# Mutating a minibinder against the phosphohistidine phosphatase SixA

The target is the phosphohistidine phosphatase SixA from Reinekea.

Target sequence: MRLYLMRHGEAEFNARDDIQRSLTATGRAAVASKTSFIEPVDRMVVSPYLRALQSSDILIAEGLSVQRRIVDERVTPDCDLQPVIDEVILPDVEVQLIVAHNPLLSRLIHLLCGEQAANIQLDTADLACLTGDFLPGCSSLLWLR

Starting binder sequence: SDFLENINEEDYLELKEIIEETLKSKVENTSSGKAKKAYYQQGDDLYDELHVIYKAAERRRAQ

Predicted structure:
Amino acid sequence: MRLYLMRHGEAEFNARDDIQRSLTATGRAAVASKTSFIEPVDRMVVSPYLRALQSSDILIAEGLSVQRRIVDERVTPDCDLQPVIDEVILPDVEVQLIVAHNPLLSRLIHLLCGEQAANIQLDTADLACLTGDFLPGCSSLLWLR
Amino acid sequence: SDFLENINEEDYLELKEIIEETLKSKVENTSSGKAKKAYYQQGDDLYDELHVIYKAAERRRAQ
């Protein structure tokens, strides 16, 4: 089973409304360039923040096959990891993708993969591919692009 | 810092505005695409950090 984790693309500055910060042209291009590394997705989970929604839209527009897409408030930047592991990631789904934020995603990679991923920090538009059982210390980081 | 630990909504917005103004100015004053990417990356990282700091302070006030 594969779990893909993407940090949204580079976003414009917008001090007044962080939720509505939109992607830059560079951020859009960077997200689009990652589409070919993702196999057909059974379940995509996207943060409700505009920059994450736009990132998921770009992947789909570039030809990513997605069977089911949901928007989930439990993958915003400051959310707890436990609900993500227990309820957001489903145990019997072959290919899942989460499009979200730091620090959530970098902390999730560290928790799932353990010390081998201790130094991993996602930049915007970075894409991580995990395999194994998506429980603490039971996953392996296959690659980061 | 006691200021960041107790940051209120007004100060949180002010810090975000300072970050926006500073980084927009840096982006406008360079022709290097590599430097522009670094400034945008710094902005995304700083906003994420401030978001977590503010939410922690907000939670402490609600208790």

All structures and binding effects described here are predicted by computation, not measured in the laboratory.

## Design 1: Asp48→Lys

Our calculations indicate that Asp48→Lys strongly disfavors complex formation. Binder Asp48, in helix 3, forms a salt bridge with target Arg7 and rests against Asn102. With lysine, no reliable binding arrangement emerges, plausibly because the arginine repels its positive charge. The starting design is retained.

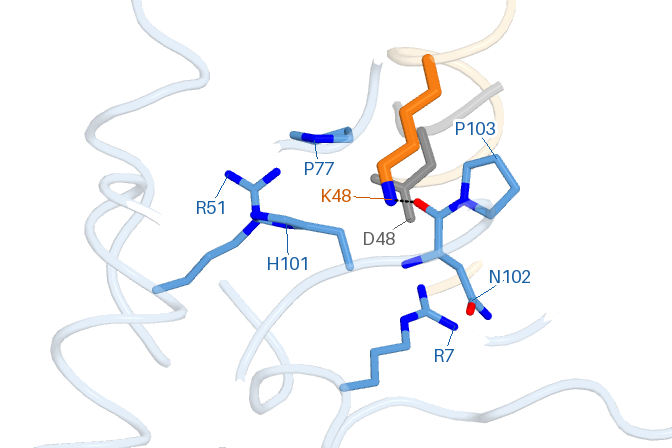
Asp48→Lys, with the old side chain in gray, the new in orange, and target residues including Arg7, Arg51 and Asn102 in blue. In every panel, a dashed line is a polar contact in that particular model; only those that persist from model to model count as bonds in the text.

## Design 2: Asp48→Glu

In the presence of Asp48→Glu, predicted binding is enhanced. Glutamate keeps the salt bridge to target Arg7, adds another to Arg51, and hydrogen-bonds to the target's His8, His101 and Asn102 backbone. Its extra methylene probably carries the same negative charge farther into this basic pocket. This becomes the best design so far.

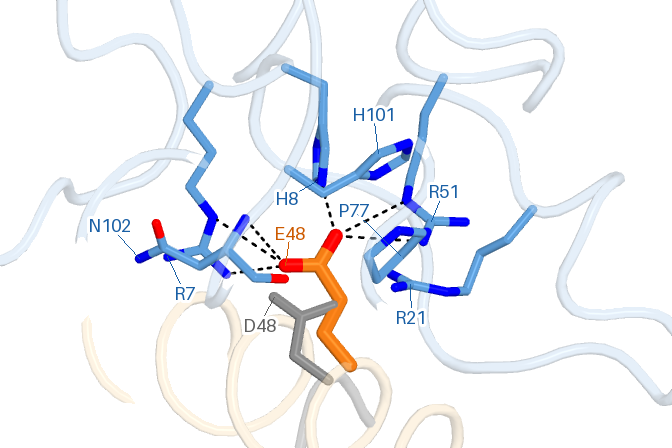
Asp48→Glu beside target Arg7, His8, Arg51 and His101.

## Design 3: Leu23→Phe

Should Leu23→Phe be adopted, the target is expected to be held more weakly. Either side chain at this helix 2 position touches target Phe13. Although some contacts form elsewhere, binder Val27 loses Phe13, and binder Asp44 loses target Ala11 and Thr124. The bulkier ring may disturb the surrounding fit. Leu23 stays.

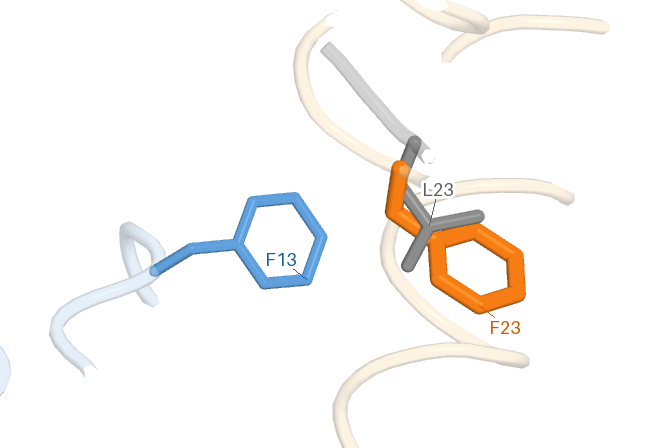
Leu23→Phe beside target Phe13.

## Design 4: Glu20→Asp/Tyr40→His

When Glu20→Asp/Tyr40→His is introduced, the modelled complex is much weaker. In helix 3, binder Tyr40 lies against target Glu10, Phe13 and Thr24, whereas the smaller histidine misses Thr24. In helix 2, binder Asp20 keeps contact with target Phe13 and adds Ala15. Reduced reach at position 40 may matter, but the two effects cannot be separated. Neither mutation is kept.

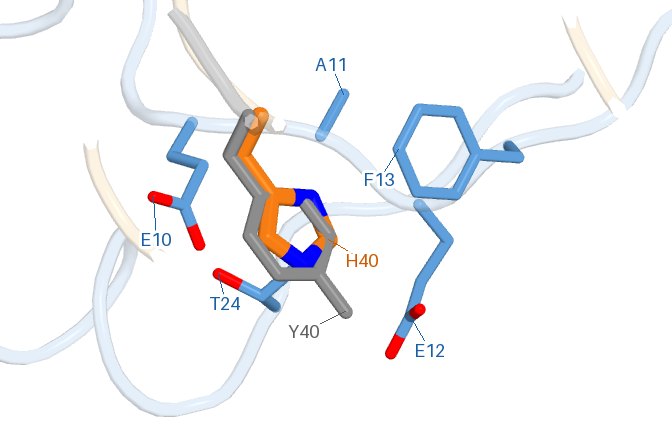
Tyr40→His beside target Glu10, Phe13 and Thr24.

## Design 5: Glu17→Asn

Our calculations indicate that Glu17→Asn is roughly neutral toward complex formation. Binder Glu17, in helix 2, forms a salt bridge with target Arg16, while asparagine only grazes target Ala15. The bridge may contribute little, or its loss may be offset as binder His51 shifts from target Tyr49 to Asp78. Glu17 is retained.

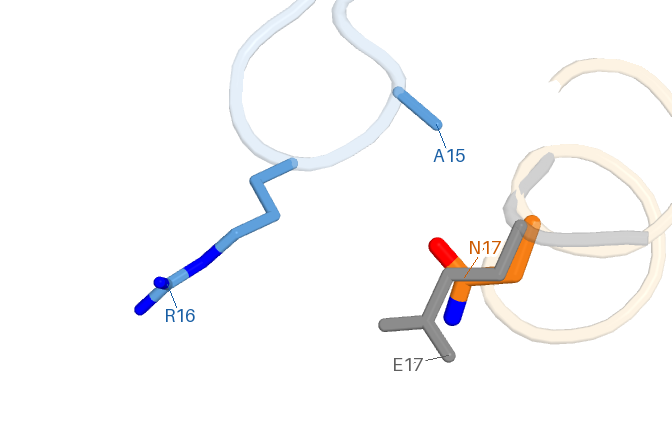
Glu17→Asn beside target Ala15 and Arg16.

## Design 6: Tyr12→Phe/Glu48→Phe

With Tyr12→Phe/Glu48→Phe present, predicted binding is greatly diminished, and the binder cannot be placed with confidence. Binder Tyr12, in helix 2, only brushes target Asp18, whereas Glu48 supports a network of salt bridges and hydrogen bonds that a nonpolar ring cannot reproduce. Position 48 is thus the likelier cause, though it is not isolated here. Both mutations are discarded.

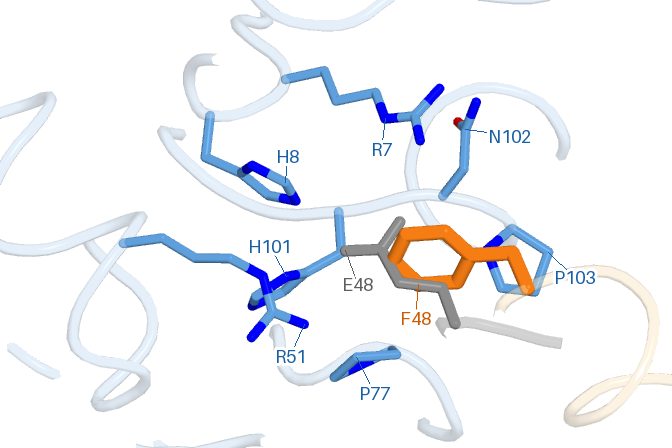
Glu48→Phe beside target Arg7, His8, Arg51 and His101.

## Design 7: Lys55→Leu

Should Lys55→Leu be adopted, the target is predicted to be held far more weakly. Both side chains sit against target Asp78 from helix 3, but leucine offers no positive charge to complement that acid. Binder Glu48 also loses its packing with target His8 and His101, and binder His51 its hydrogen bond to target Tyr49. Both charge and altered fit may contribute. Lys55 stays.

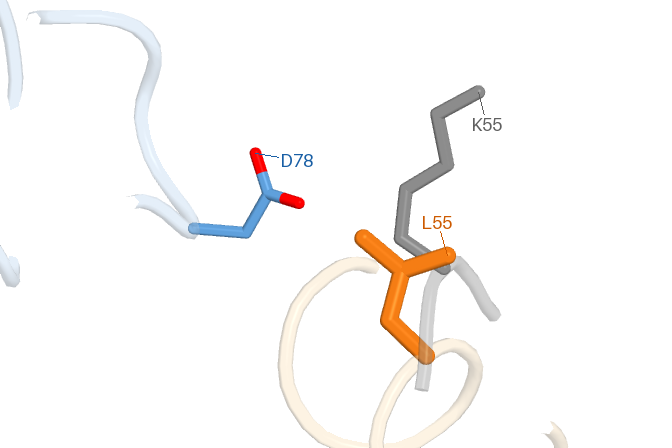
Lys55→Leu beside target Asp78.

## Design 8: Gln41→Glu/Glu48→Asp

When Gln41→Glu/Glu48→Asp is introduced, the computed complex is weaker. Binder Glu41, in helix 3, preserves the hydrogen bonds to target Thr124 and gains a salt bridge to Arg7, but brings negative charge close to target Asp123. Binder Asp48 reaches both pocket arginines but neither histidine. Either change could account for the result, and neither is kept.

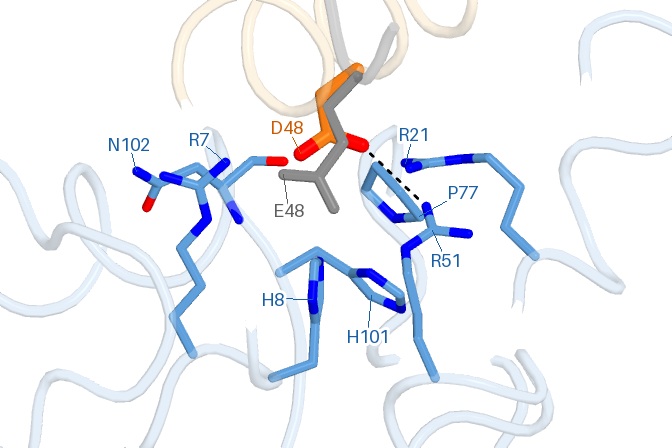
Glu48→Asp beside target Arg7, His8, Arg51 and His101.

## Design 9: Glu48→Asp/His51→Gly

Our calculations indicate that Glu48→Asp/His51→Gly disfavors complex formation. Binder Asp48 again loses the pocket histidines, and here lies near the like charge of target Asp18. Glycine removes the contacts of binder His51 with target Tyr49 and Pro77, and its flexibility may destabilize helix 3. The share of each mutation is unresolved, and the best design so far stands.

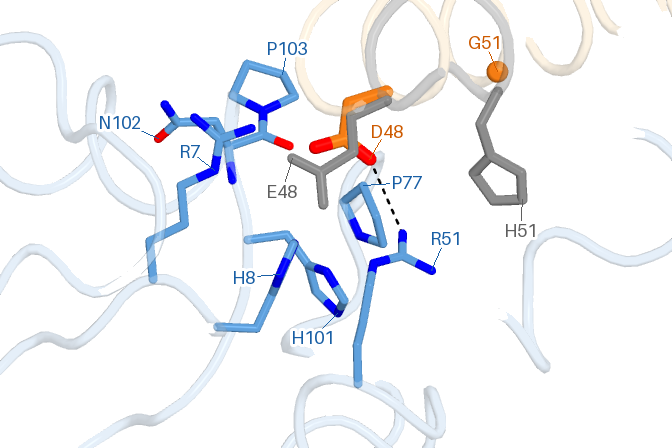
Glu48→Asp/His51→Gly with target Arg7, Arg51, Pro77 and His101.

## Design 10: Lys16→Ala/Gln42→Met

In the presence of Lys16→Ala/Gln42→Met, modelled binding is enhanced. In helix 2, binder Lys16 hydrogen-bonds to the backbone of target Arg16; alanine instead nestles against target Ala15. Binder position 42, in helix 3, has no persistent target contact before or after, while binder His51 gains contact with target Asp78.

These small changes do not clearly explain the gain. Both new residues suit helices, which may help, but neither can be credited alone. Both are carried forward in the best design so far.

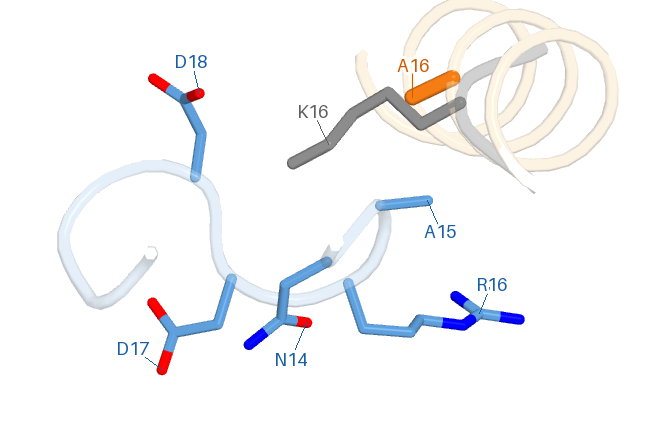
Lys16→Ala beside target Asn14, Ala15 and Arg16.

## Design 11: Ala16→Asp/Tyr40→Phe

Should Ala16→Asp/Tyr40→Phe be adopted, a much weaker hold on the target is expected. Binder Asp16 only skims target Asn14, Ala15 and Arg16, and the salt bridge from binder Glu17 to target Arg16 disappears. Binder Phe40 retains all of tyrosine's packing partners. This points toward aspartate, a charged residue that favors helices poorly, although the missing tyrosine hydroxyl could also matter. Neither mutation is kept.

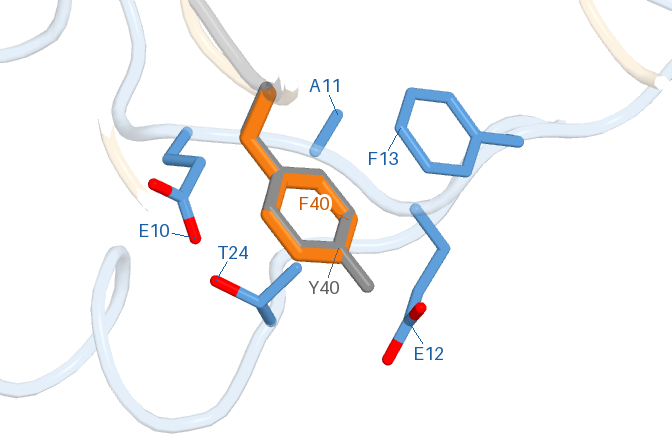
Tyr40→Phe beside target Glu10, Phe13 and Thr24.

## Design 12: Tyr47→Phe/His51→Leu

When Tyr47→Phe/His51→Leu is introduced into helix 3, the predicted complex is tighter. Binder Phe47 stays against target Phe13 and Arg21 but gives up Ala15. Binder Leu51 still meets target Tyr49 and Pro77, without histidine's hydrogen bonds to Tyr49 and Asp78. Elsewhere, binder Leu13 and Glu17 gain packing against target Arg16.

The target's rings may be better served by nonpolar neighbors than by hydrogen bonding, though the individual contributions are unknown. The pair joins the best design so far.

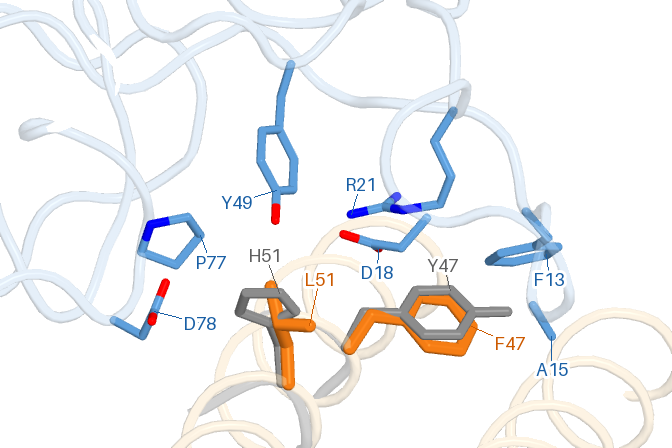
Tyr47→Phe/His51→Leu with target Phe13, Arg21, Tyr49 and Pro77.

## Design 13: Gln41→Asn

Our calculations indicate that Gln41→Asn strongly disfavors complex formation. Binder Gln41 leans on target Asp123 and hydrogen-bonds to both the backbone and side chain of Thr124. Asparagine keeps only the side-chain bond, and binder Leu13, Ala16 and Asp44 also lose contacts. Since the amide group is unchanged, shorter reach is the likely cause. Gln41 stays.

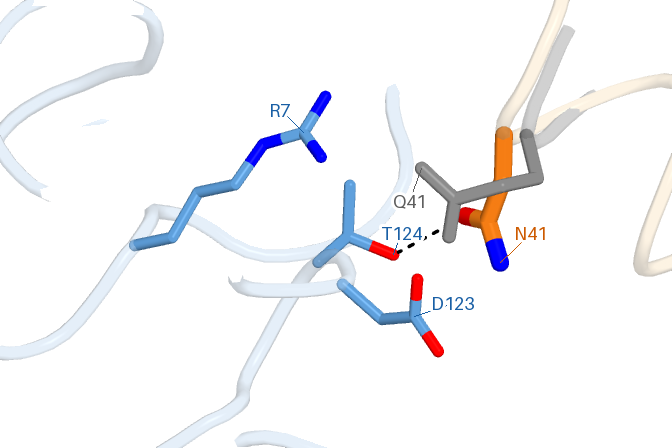
Gln41→Asn beside target Arg7, Asp123 and Thr124.

## Design 14: Glu20→His/Glu48→Asp

With Glu20→His/Glu48→Asp present, computed binding is sharply diminished. Binder His20 preserves packing with target Phe13 and Ala15, while a backbone hydrogen bond moves from target Asn14 to Phe13. Binder Asp48 loses target His8 and His101 and sits near the negative charge of target Asp18. The result fits the earlier preference for glutamate, but His20 may add its own cost. Both mutations are discarded.

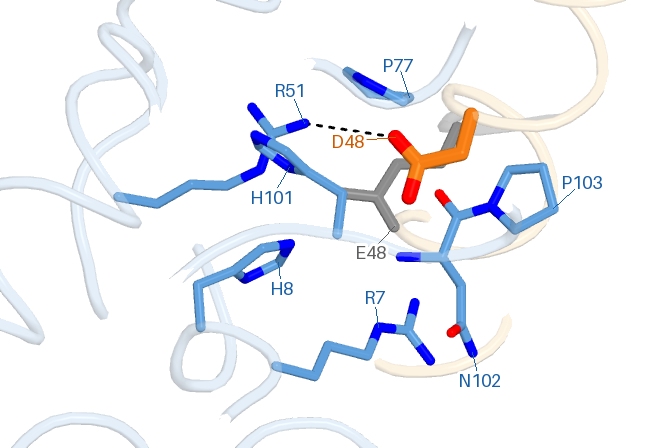
Glu48→Asp among target Arg7, His8, Arg51, His101 and Asn102.

## Design 15: Glu48→Lys

Should Glu48→Lys be adopted, the target is expected to be held far more weakly. As in design 1, lysine yields no dependable model of the complex. A positive group replaces the carboxylate that pairs with target Arg7 and Arg51, presumably turning attraction into repulsion. Glu48 stays.

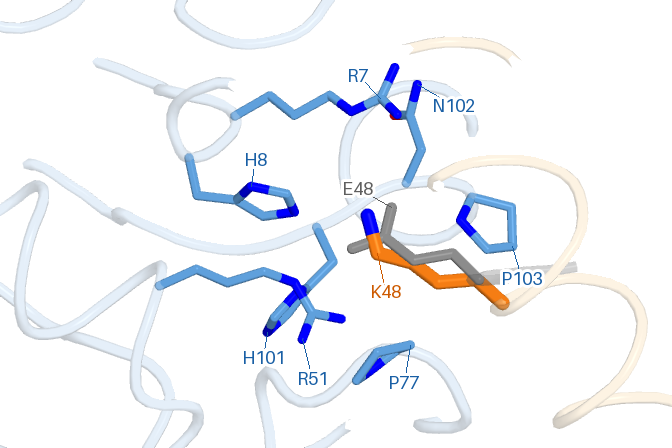
Glu48→Lys beside target Arg7, His8, Arg51 and His101.

## Design 16: Tyr40→Arg

When Tyr40→Arg is introduced, the predicted complex is about as tight as before. Arginine covers the same target residues, Glu10, Phe13 and Thr24, and adds a salt bridge to target Glu12 without evident net benefit. A long side chain apparently can stand in for the ring here. Tyr40 is retained.

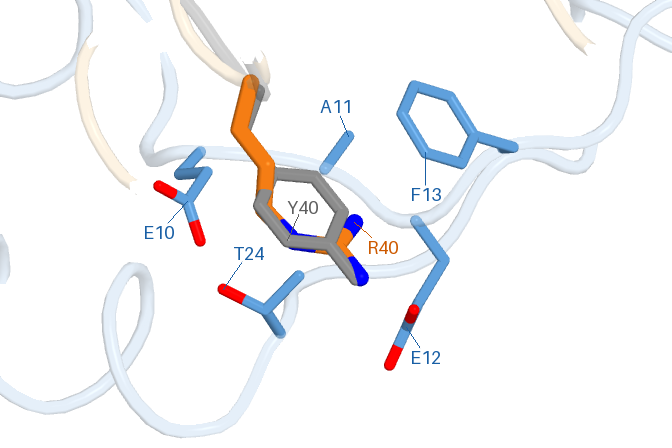
Tyr40→Arg beside target Glu10, Glu12, Phe13 and Thr24.

## The resulting binder

Design 12 is the best overall and is predicted to bind far better than the starting design. It carries Lys16→Ala/Gln42→Met/Tyr47→Phe/Asp48→Glu/His51→Leu.

Final binder sequence: SDFLENINEEDYLELAEIIEETLKSKVENTSSGKAKKAYYQMGDDLFEELLVIYKAAERRRAQ

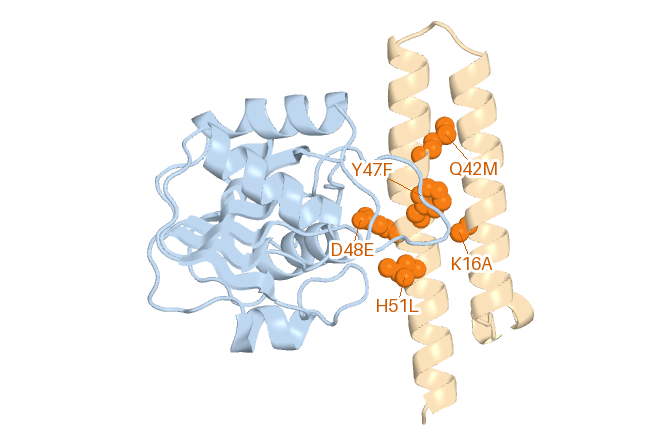
The final complex, with the target in pale blue, the binder in pale orange, and side chains that differ from the start as orange spheres.

## What SixA wants from a binder

The predictions most clearly favor glutamate at binder position 48, where it has the charge and length to engage target Arg7, Arg51, His8 and His101. They also favor the long amide of binder Gln41 against target Thr124, and the positive Lys55 beside target Asp78. Binder Asp44, Asp45 and Arg59 form salt bridges with target Arg21, Arg7 and Asp78, respectively, though no mutation tests them.

Around these polar contacts, the predictions favor nonpolar packing: binder Leu23 on target Phe13 and, as a pair, binder Phe47 and Leu51 against target Phe13, Tyr49 and Pro77. Binder Ala16 and Met42 are likewise favored together. Position 40 accepts tyrosine or arginine, both of which span target Glu10, Phe13 and Thr24.

The predictions argue against reversing the charge at binder position 48, shortening the side chain at 41 or 48, and placing phenylalanine at 23 or leucine at 55. A nonpolar ring at 48, aspartate at 16 and glycine at 51 also look unfavorable, although that evidence comes only from paired mutations.